# Reshaping a minibinder against an Azospirillaceae toxin

The surface this binder covers belongs to a toxin from Azospirillaceae, possibly just one domain of it. It runs from a proline-containing loop, across a helix rich in charged residues, to a patch of leucines and phenylalanines. All structures and binding effects here are model predictions, not experimental findings.

Target sequence: MVRYVAPEADIAAFLRRFREAMETHGLDLWPTPKNRKFEDDTGFTKADAELLVRSLRVIDYATGPEPDDNAARSSGEVWVFGREFEGIDLYLKLKLQFSPHVGGTPSACMSFHPQEYPLKQPHWPQRVGTAPVGRKTR

Starting binder, 80 residues: PPPPAAARNRRPQDQDDDELEASMNQALSAAERQRLWEQYLRRRYGPNGAEQDQQREPGQGPYARYYAGARQRLRRVLAA

Here is the predicted structure of the unmutated complex.
């Protein structure tokens, strides 16, 4: 199956908007079994997660935007990023939610846990003439 | 991508995890998601499951201390 690959400018725009929302409202890190296990295993706090998400780059992009599975109650499109932290390849699933009737947190992090399968990262850089530590599975 | 759906659907607990994630996607606030999480914990671990989770500190796993320095480095490099 061929996946849509967002242009670099669109990824950069999403990351800028996500950072702005997160700085204003904080990160909405969802309490799921995998996210909680990662937090328990590593000691990551919400503040640590916010810092790592703020540091995401266009090259970290894997997929998106993809439609939200349930657009009837929540709006926003899902974006997935991969980022390495101390030997752990992280799976990060982000969404900017729009909720005009509540003072909610639009910067959602639905997933923040180790990848179980390698992500393909189509914008991962290559050096001239050679690939550096580039992600070959991307 | 997340693990294959077939592996996630082989046990009743995996179905409950899938249902939780779908319910959380419908929630509009962090408070709603927290309530769903607490309901999940009570179903999975009994009446005290949510209370134990509320009292749990991050980093109770066996390897958390090995990441403390890395988390401090993250803060030094990325915080401005």
């Amino acid at each position: 199956m061929v996946r849509y690959v967002a242009p670099e400018a669109d990824i950069a725009a999403f990351l800028r908007r996500f950072r702005e929302a997160m700085e204003t409202h904080g990160l909405d890190l969802w309490p799921t079994p995998k996210n909680r296990k990662f937090e328990d295993d590593t000691g990551f706090t919400k503040a640590d997660a916010e810092l790592l998400v703020r540091s995401l780059r266009v090259i970290d992009y894997a997929t998106g935007p993809e439609p939200d599975d349930n657009a009837a109650r929540s709006s926003g499109e899902v974006w997935v990023f991969g980022r390495e932290f101390e030997g752990i390849d992280l799976y990060l699933k982000l969404k900017l939610q729009f909720s005009p009737h509540v003072g909610g947190t639009p910067s959602a992090c639905m997933s923040f846990h180790p990848q179980e399968y390698p992500l393909k990262q189509p914008h991962w850089p290559q050096r001239v003439g050679t690939a550096p530590v580039g992600r070959k599975t991307r | 991508p997340p693990p294959p759906a077939a592996a996630r659907n082989r046990r009743p607990q995996d179905q409950d995890d899938d249902e939780l994630e779908a319910s959380m996607n419908q929630a509009l606030s962090a408070a709603e998601r927290q309530r769903l999480w607490e309901q999940y914990l009570r179903r999975r671990y009994g009446p005290n499951g949510a209370e134990q989770d509320q009292q749990r500190e991050p980093g109770q796993g066996p390897y958390a201390r090995y990441y403390a320095g890395a988390r401090q480095r993250l803060r030094r490099v990325l915080a401005a």

In each round, a script mutates the best binder so far, called the template, and the variant is compared with it.

## Round 1: L20P and Y67L

Is this variant predicted to bind better, worse or the same? Worse, so the template stays. In the binder's fourth helix, Y67 rests against target T42, F85, E86 and I88, while L20 in the first helix only grazes target P31 and P33. The variant has no reliable pose. Proline may disrupt the helix, or leucine may fill the ring's space poorly.

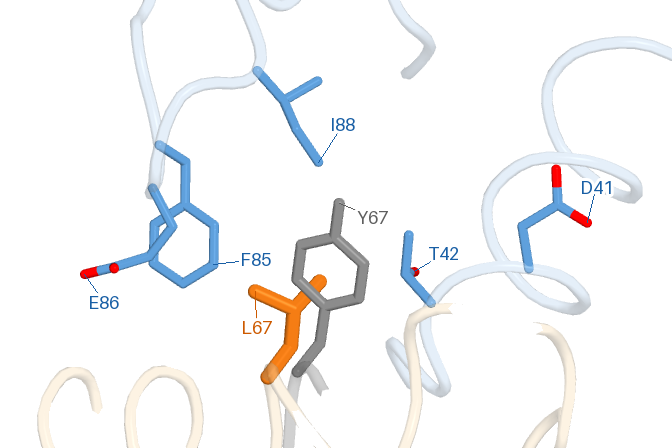
Y67L beside target T42, F85, E86 and I88, with the old side chain gray, the new one orange and the target's residues blue. Each close-up shows one of several predicted models, with close polar atoms joined by dashes; a bond that most other predictions lack is treated as absent in the text.

## Round 2: W37F

Is predicted binding lost with W37F? No, it is about the same, and the template keeps W37. From the second helix, the smaller ring touches the same target residues, P31, T32, P33 and R36. Binder Q34 adds a hydrogen bond to that arginine, without evident benefit.

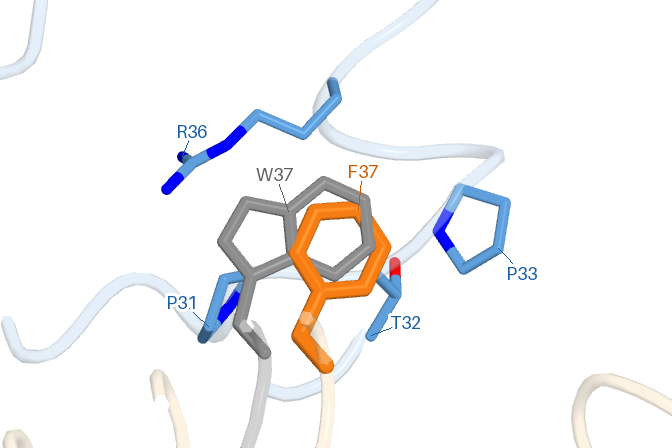
W37F with target P31, T32, P33 and R36.

## Round 3: L20Y and L78Y

Should you prioritize this pair? Yes, predicted binding rises, and it becomes the template. Where L20 made glancing contact, Y20 lies against target W30, P31 and T32, a natural setting for an aromatic ring. In the fourth helix, Y78 keeps leucine's contacts with target L51 and S55 and adds a backbone hydrogen bond with R54.

Binder D16 also engages target T32 and K34, while binder N25 loses its hydrogen bonds. Either tyrosine could account for the gain.

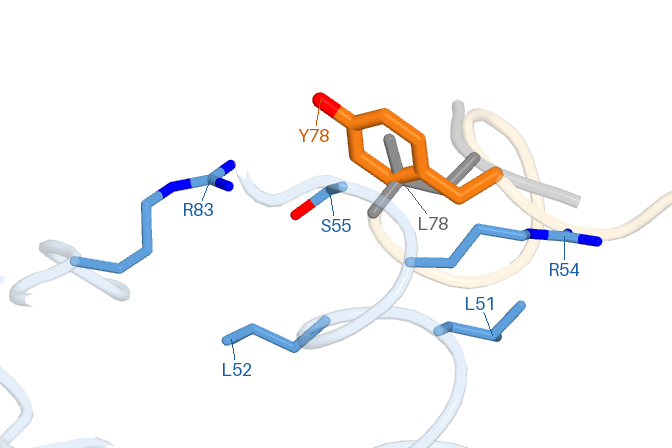
L78Y near target L51, R54 and S55.

## Round 4: R44H and Y63R

How does predicted binding compare with these two mutations? It is better, and both carry forward. In the fourth helix, Y63 hardly reached target D41, whereas R63 forms a salt bridge with it. In the second helix, H44 touches target P33 less than arginine did. The new charge pair is a plausible cause, though it is not tested alone.

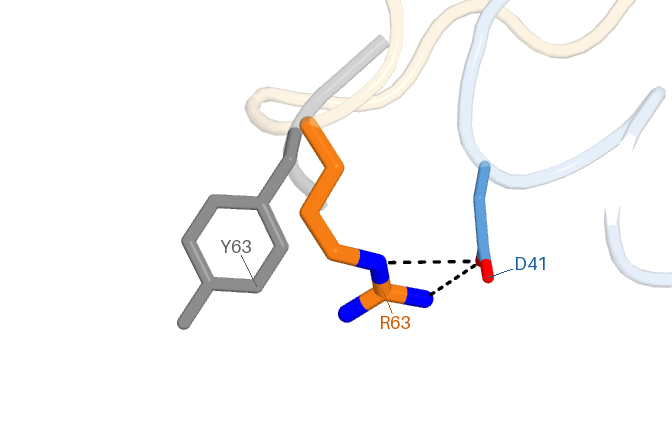
Y63R with target D41.

## Round 5: D16Y

Does D16Y cost predicted binding? Yes, a great deal, so it is dropped. From the first helix, D16 nestles against target T32, P33 and K34 and hydrogen-bonds to the K34 backbone. Tyrosine finds no stable contact, the binder shifts, and its Q13 leaves target Y91 and E116. The small carboxylate probably helps fix this helix in place.

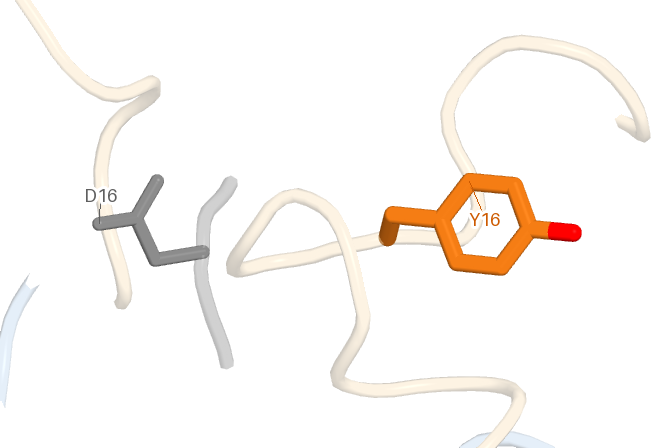
D16Y, with the old binder laid onto the new pose and no target residue close enough to draw.

## Round 6: D16L and G59H

Is this pair worth making first? No, predicted binding falls steeply, and the template stands. Loop residue H59 gains a hydrogen bond to the backbone of target G43, which glycine only brushed. But L16 loses aspartate's contacts and the binder shifts again. The resemblance to D16Y points toward position 16.

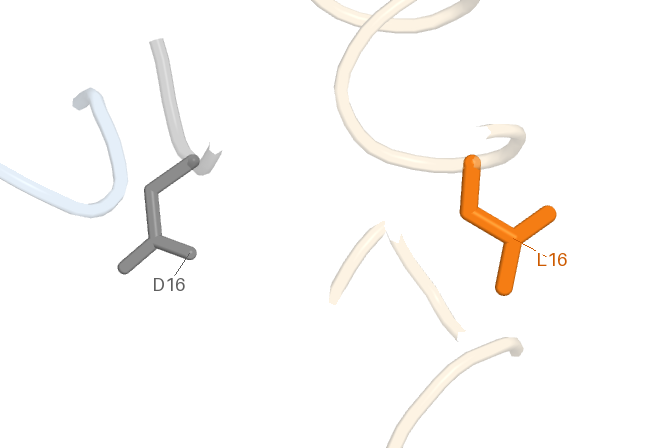
D16L, with the old binder laid onto the new pose and no target residue within drawing range.

## Round 7: R11Y and E19L

Is the prediction better, worse or unchanged here? Far worse, so neither is kept. Loop residue R11 sat near the like-charged target R3, and Y11 removes that pairing but only skims target V80 and Y91. Position 19, in the first helix, has no lasting contact either way. The pose shifts and binder D16 loses its hold, which may explain the decline.

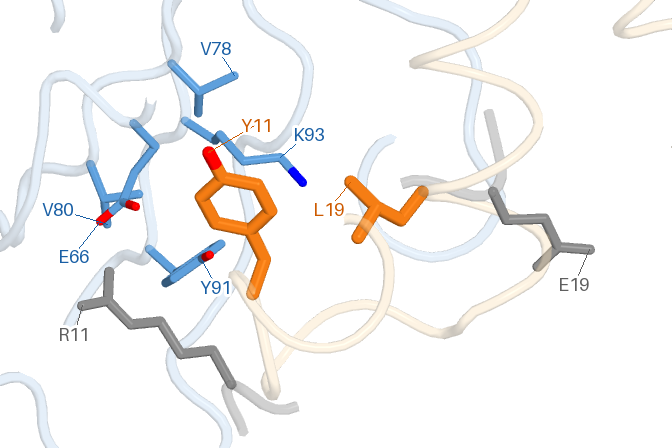
R11Y and E19L with target residues including V80, Y91 and K93, the old binder laid onto the new pose.

## Round 8: Y40W

Is binding predicted to suffer with Y40W? Yes, severely, and Y40 stays. In the second helix, tyrosine contacts target P31, and tryptophan extends this to T32 and P33. Binder A64 leaves target T42, but the contacts do not explain so large a drop. Touching more of the target is no guarantee of improvement.

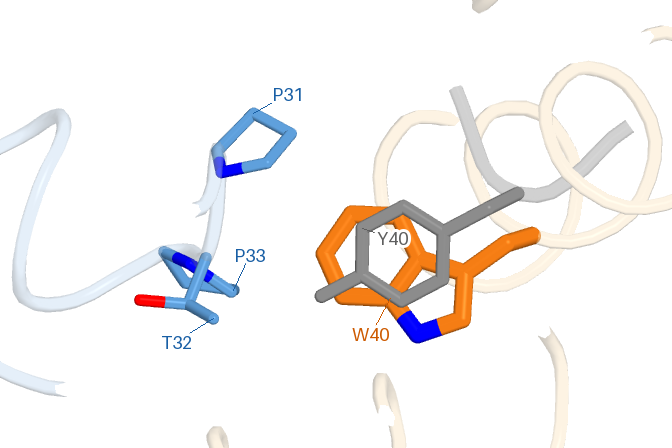
Y40W against target P31, T32 and P33.

## Round 9: N25D

Does N25D deserve priority? No, predicted binding drops sharply, and it is set aside. N25, in the first helix, only brushes target A71, R73 and S74, yet the aspartate variant has no dependable pose. Those slight contacts leave the result unexplained.

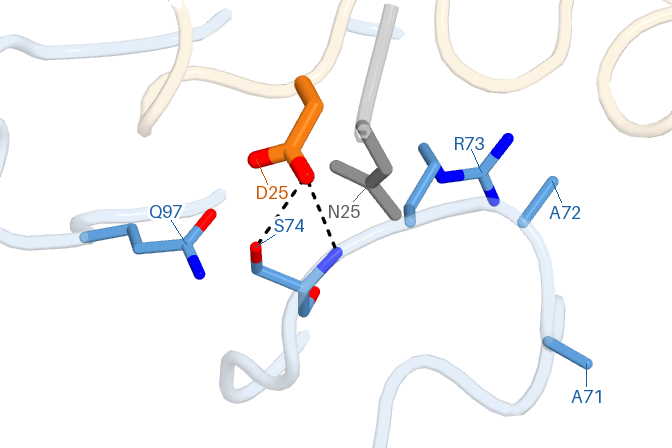
N25D near target A71, R73 and S74.

## Round 10: Y67F and L74K

Where does this pair stand against the template in predicted binding? Far below, so it is discarded. In the fourth helix, Y67 contacts target T42, E86 and I88, and L74 sits among target F44, D48, L51 and L52. No convincing pose remains. A charged lysine probably suits that largely hydrophobic patch poorly, though losing tyrosine's hydroxyl may also matter.

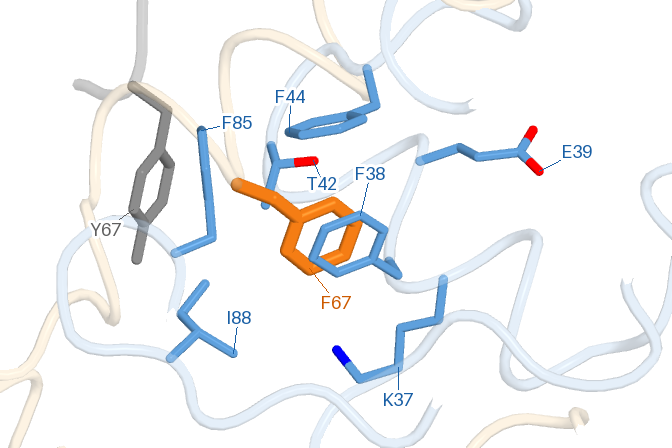
Y67F near target T42, F85 and I88, with the variant laid onto the earlier pose.

## Round 11: L41P and R63K

Do these mutations weaken predicted binding? Yes, greatly, and the template is unchanged. Binder L41 leaned on target P31, and binder R63 paired with target D41, but the variant cannot be placed with confidence. Lysine retains the charge, so proline's disruption of the second helix is the likelier cause.

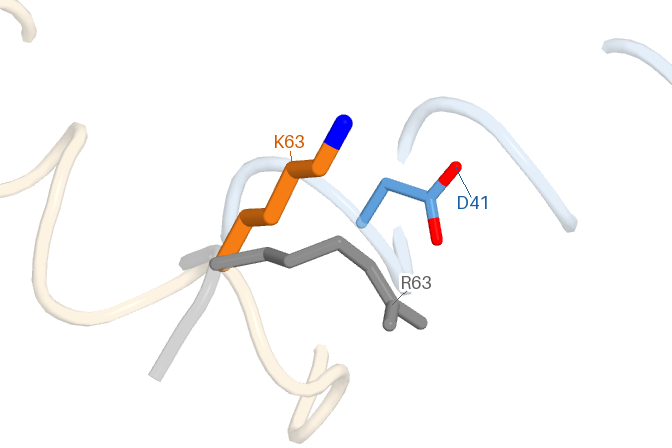
R63K with target D41.

## Round 12: D18Q and A64S

Would you move this pair up the queue? No, predicted binding is much weaker, so neither is retained. Position 18, in the first helix, grazes target N70 before and after. In the fourth helix, S64 keeps alanine's backbone hydrogen bond with target D41 but loses its packing on T42. Binder Y40, L41 and Y45 also lose contacts with target P31, suggesting a wider disturbance.

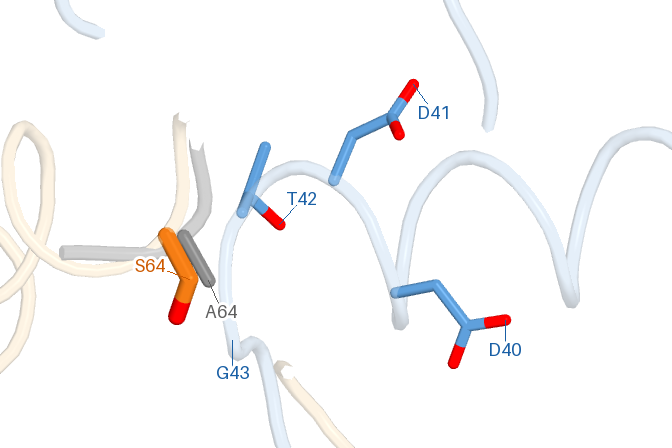
A64S beside target D40, D41, T42 and G43.

## Round 13: W37F

On the current template, is W37F predicted to be better, worse or the same? Better, and it is adopted. W37 now only skims target P31, whereas F37 settles against it, and binder A30 gains contact with target V102. This mutation was neutral in round 2, so the smaller ring's advantage seems to depend on the changes made since.

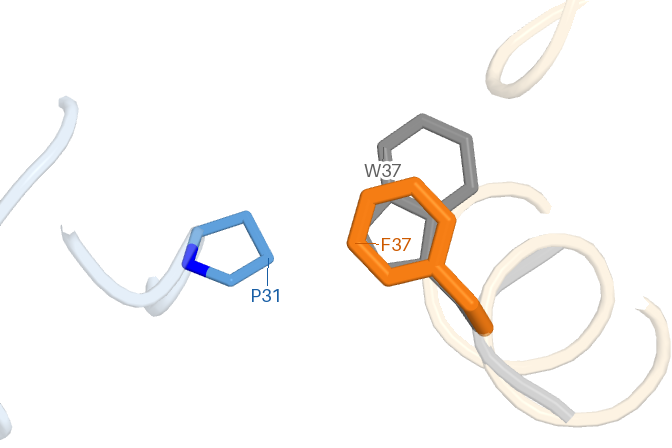
W37F with target P31.

## Round 14: A30R and R63F

Is predicted binding lost with this pair? Yes, it declines heavily, and the template holds. In the second helix, A30 fits against target V102, while the longer arginine only brushes H101, V102 and G103. Uncharged F63 gives up the salt bridge with target D41. Either loss could be responsible.

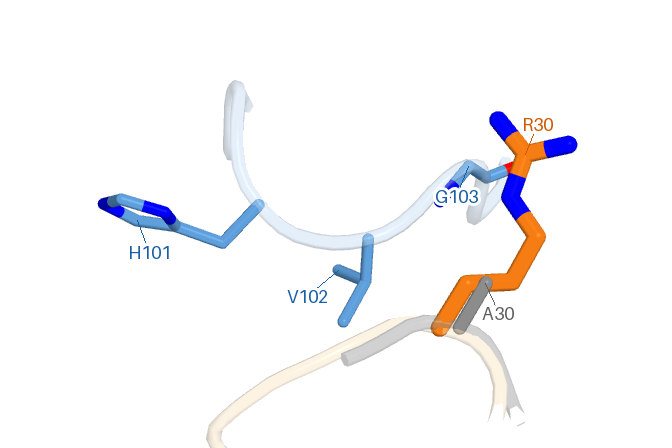
A30R near target H101, V102 and G103.

## Round 15: L41Q

Should L41Q be a priority? No, predicted binding falls, and leucine stays. L41 packs against target P31, while polar glutamine makes only faint contact with P31 and R36. Binder R33 also loses its salt bridge to target D28, and binder A30 leaves target V102. The proline ring appears to prefer a nonpolar neighbor.

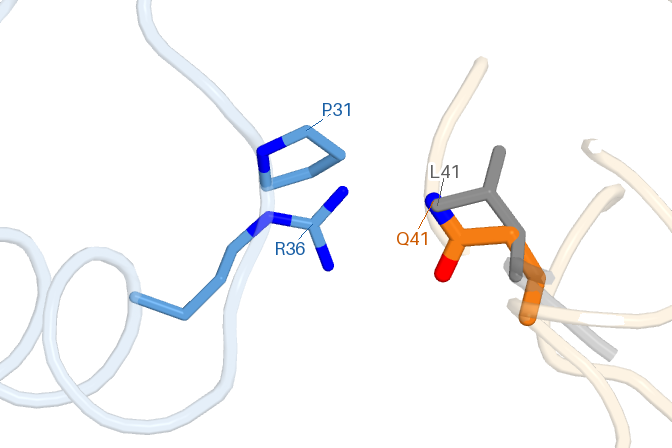
L41Q near target P31 and R36.

## Round 16: Y40R and Y45F

Does this variant come out ahead, behind or level in predicted binding? Far behind, and it is not kept. In the second helix, Y40 rests on target P31, while Y45 hydrogen-bonds to the backbone of target P31 and T32 and touches R36. The variant has no trustworthy pose. Phenylalanine lacks the hydroxyl for those bonds, and arginine trades a ring for a charge, so both may contribute.

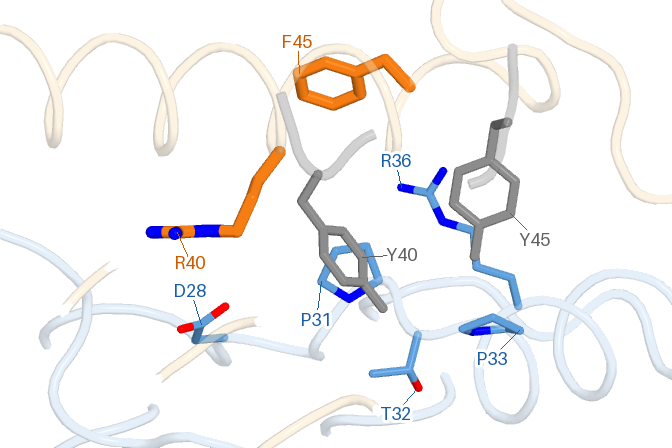
Y40R and Y45F near target P31, T32 and R36, with the variant laid onto the earlier pose.

## Round 17: R75L

Does predicted binding decline with R75L? Yes, by a wide margin, so arginine remains. From the fourth helix, R75 touches target L51 and forms a salt bridge with D48. Leucine keeps only the L51 contact, which suggests that the charge pair matters.

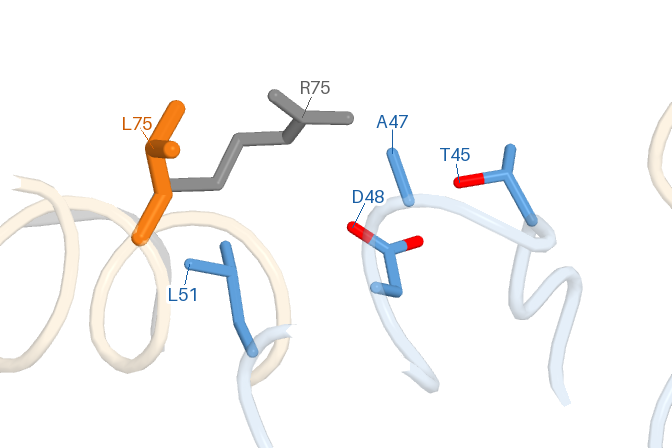
R75L beside target D48 and L51.

## Round 18: P12D and L74E

Would you put this pair forward for making? No, predicted binding is far lower, and the template is kept. P12, in the first helix, lay against target Y117, and the variant has no credible pose. Glutamate at 74 would bring negative charge beside target D48 and its hydrophobic neighbors. That fits round 10, though both rounds include a second mutation.

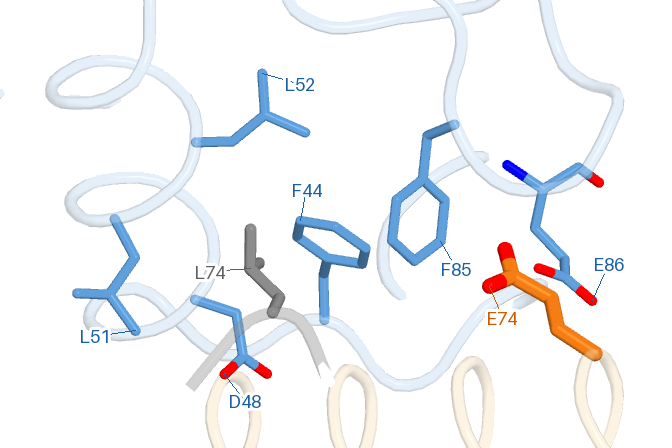
L74E near target F44, D48, L51 and L52, with the variant laid onto the earlier pose.

## The resulting design

The best design carries L20Y, W37F, R44H, Y63R and L78Y. It is predicted to bind far better than the start, with a confidently modelled interface.

Final binder: PPPPAAARNRRPQDQDDDEYEASMNQALSAAERQRLFEQYLRRHYGPNGAEQDQQREPGQGPRARYYAGARQRLRRVYAA

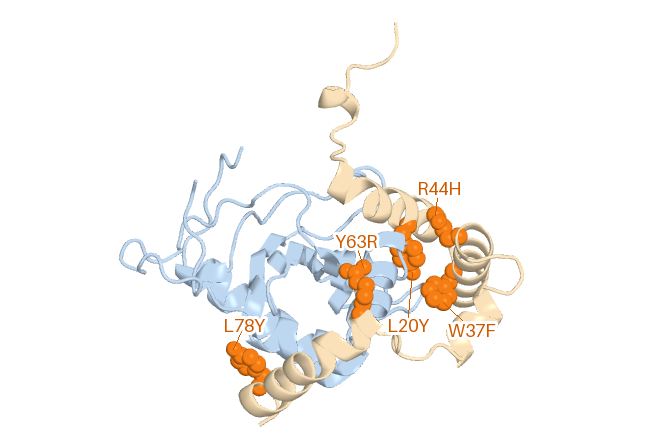
The whole final complex, with the target pale blue, the binder pale orange and side chains that differ from the start as orange spheres.

## What this target wants

Around target W30 to P33, the predictions favor rings and nonpolar side chains: binder Y20, F37, Y40 and L41, with Y45 hydrogen-bonding to the target backbone. Size matters, since tryptophan fares worse at 40 and, in the later template, at 37. Nearby, they favor aspartate at binder position 16, against the backbone of target K34.

Along the binder's fourth helix, they favor R75 opposite target D48. Rounds with paired mutations also support R63 opposite target D41, a small A64 and aromatic Y67 by target T42, nonpolar L74 against target F44, L51 and L52, and Y78 by target S55.

The predictions argue against bulky replacements for binder D16, glutamine at 41, aspartate at 25 and leucine at 75. With less certainty, they also discourage proline inside the helices and charge at 74.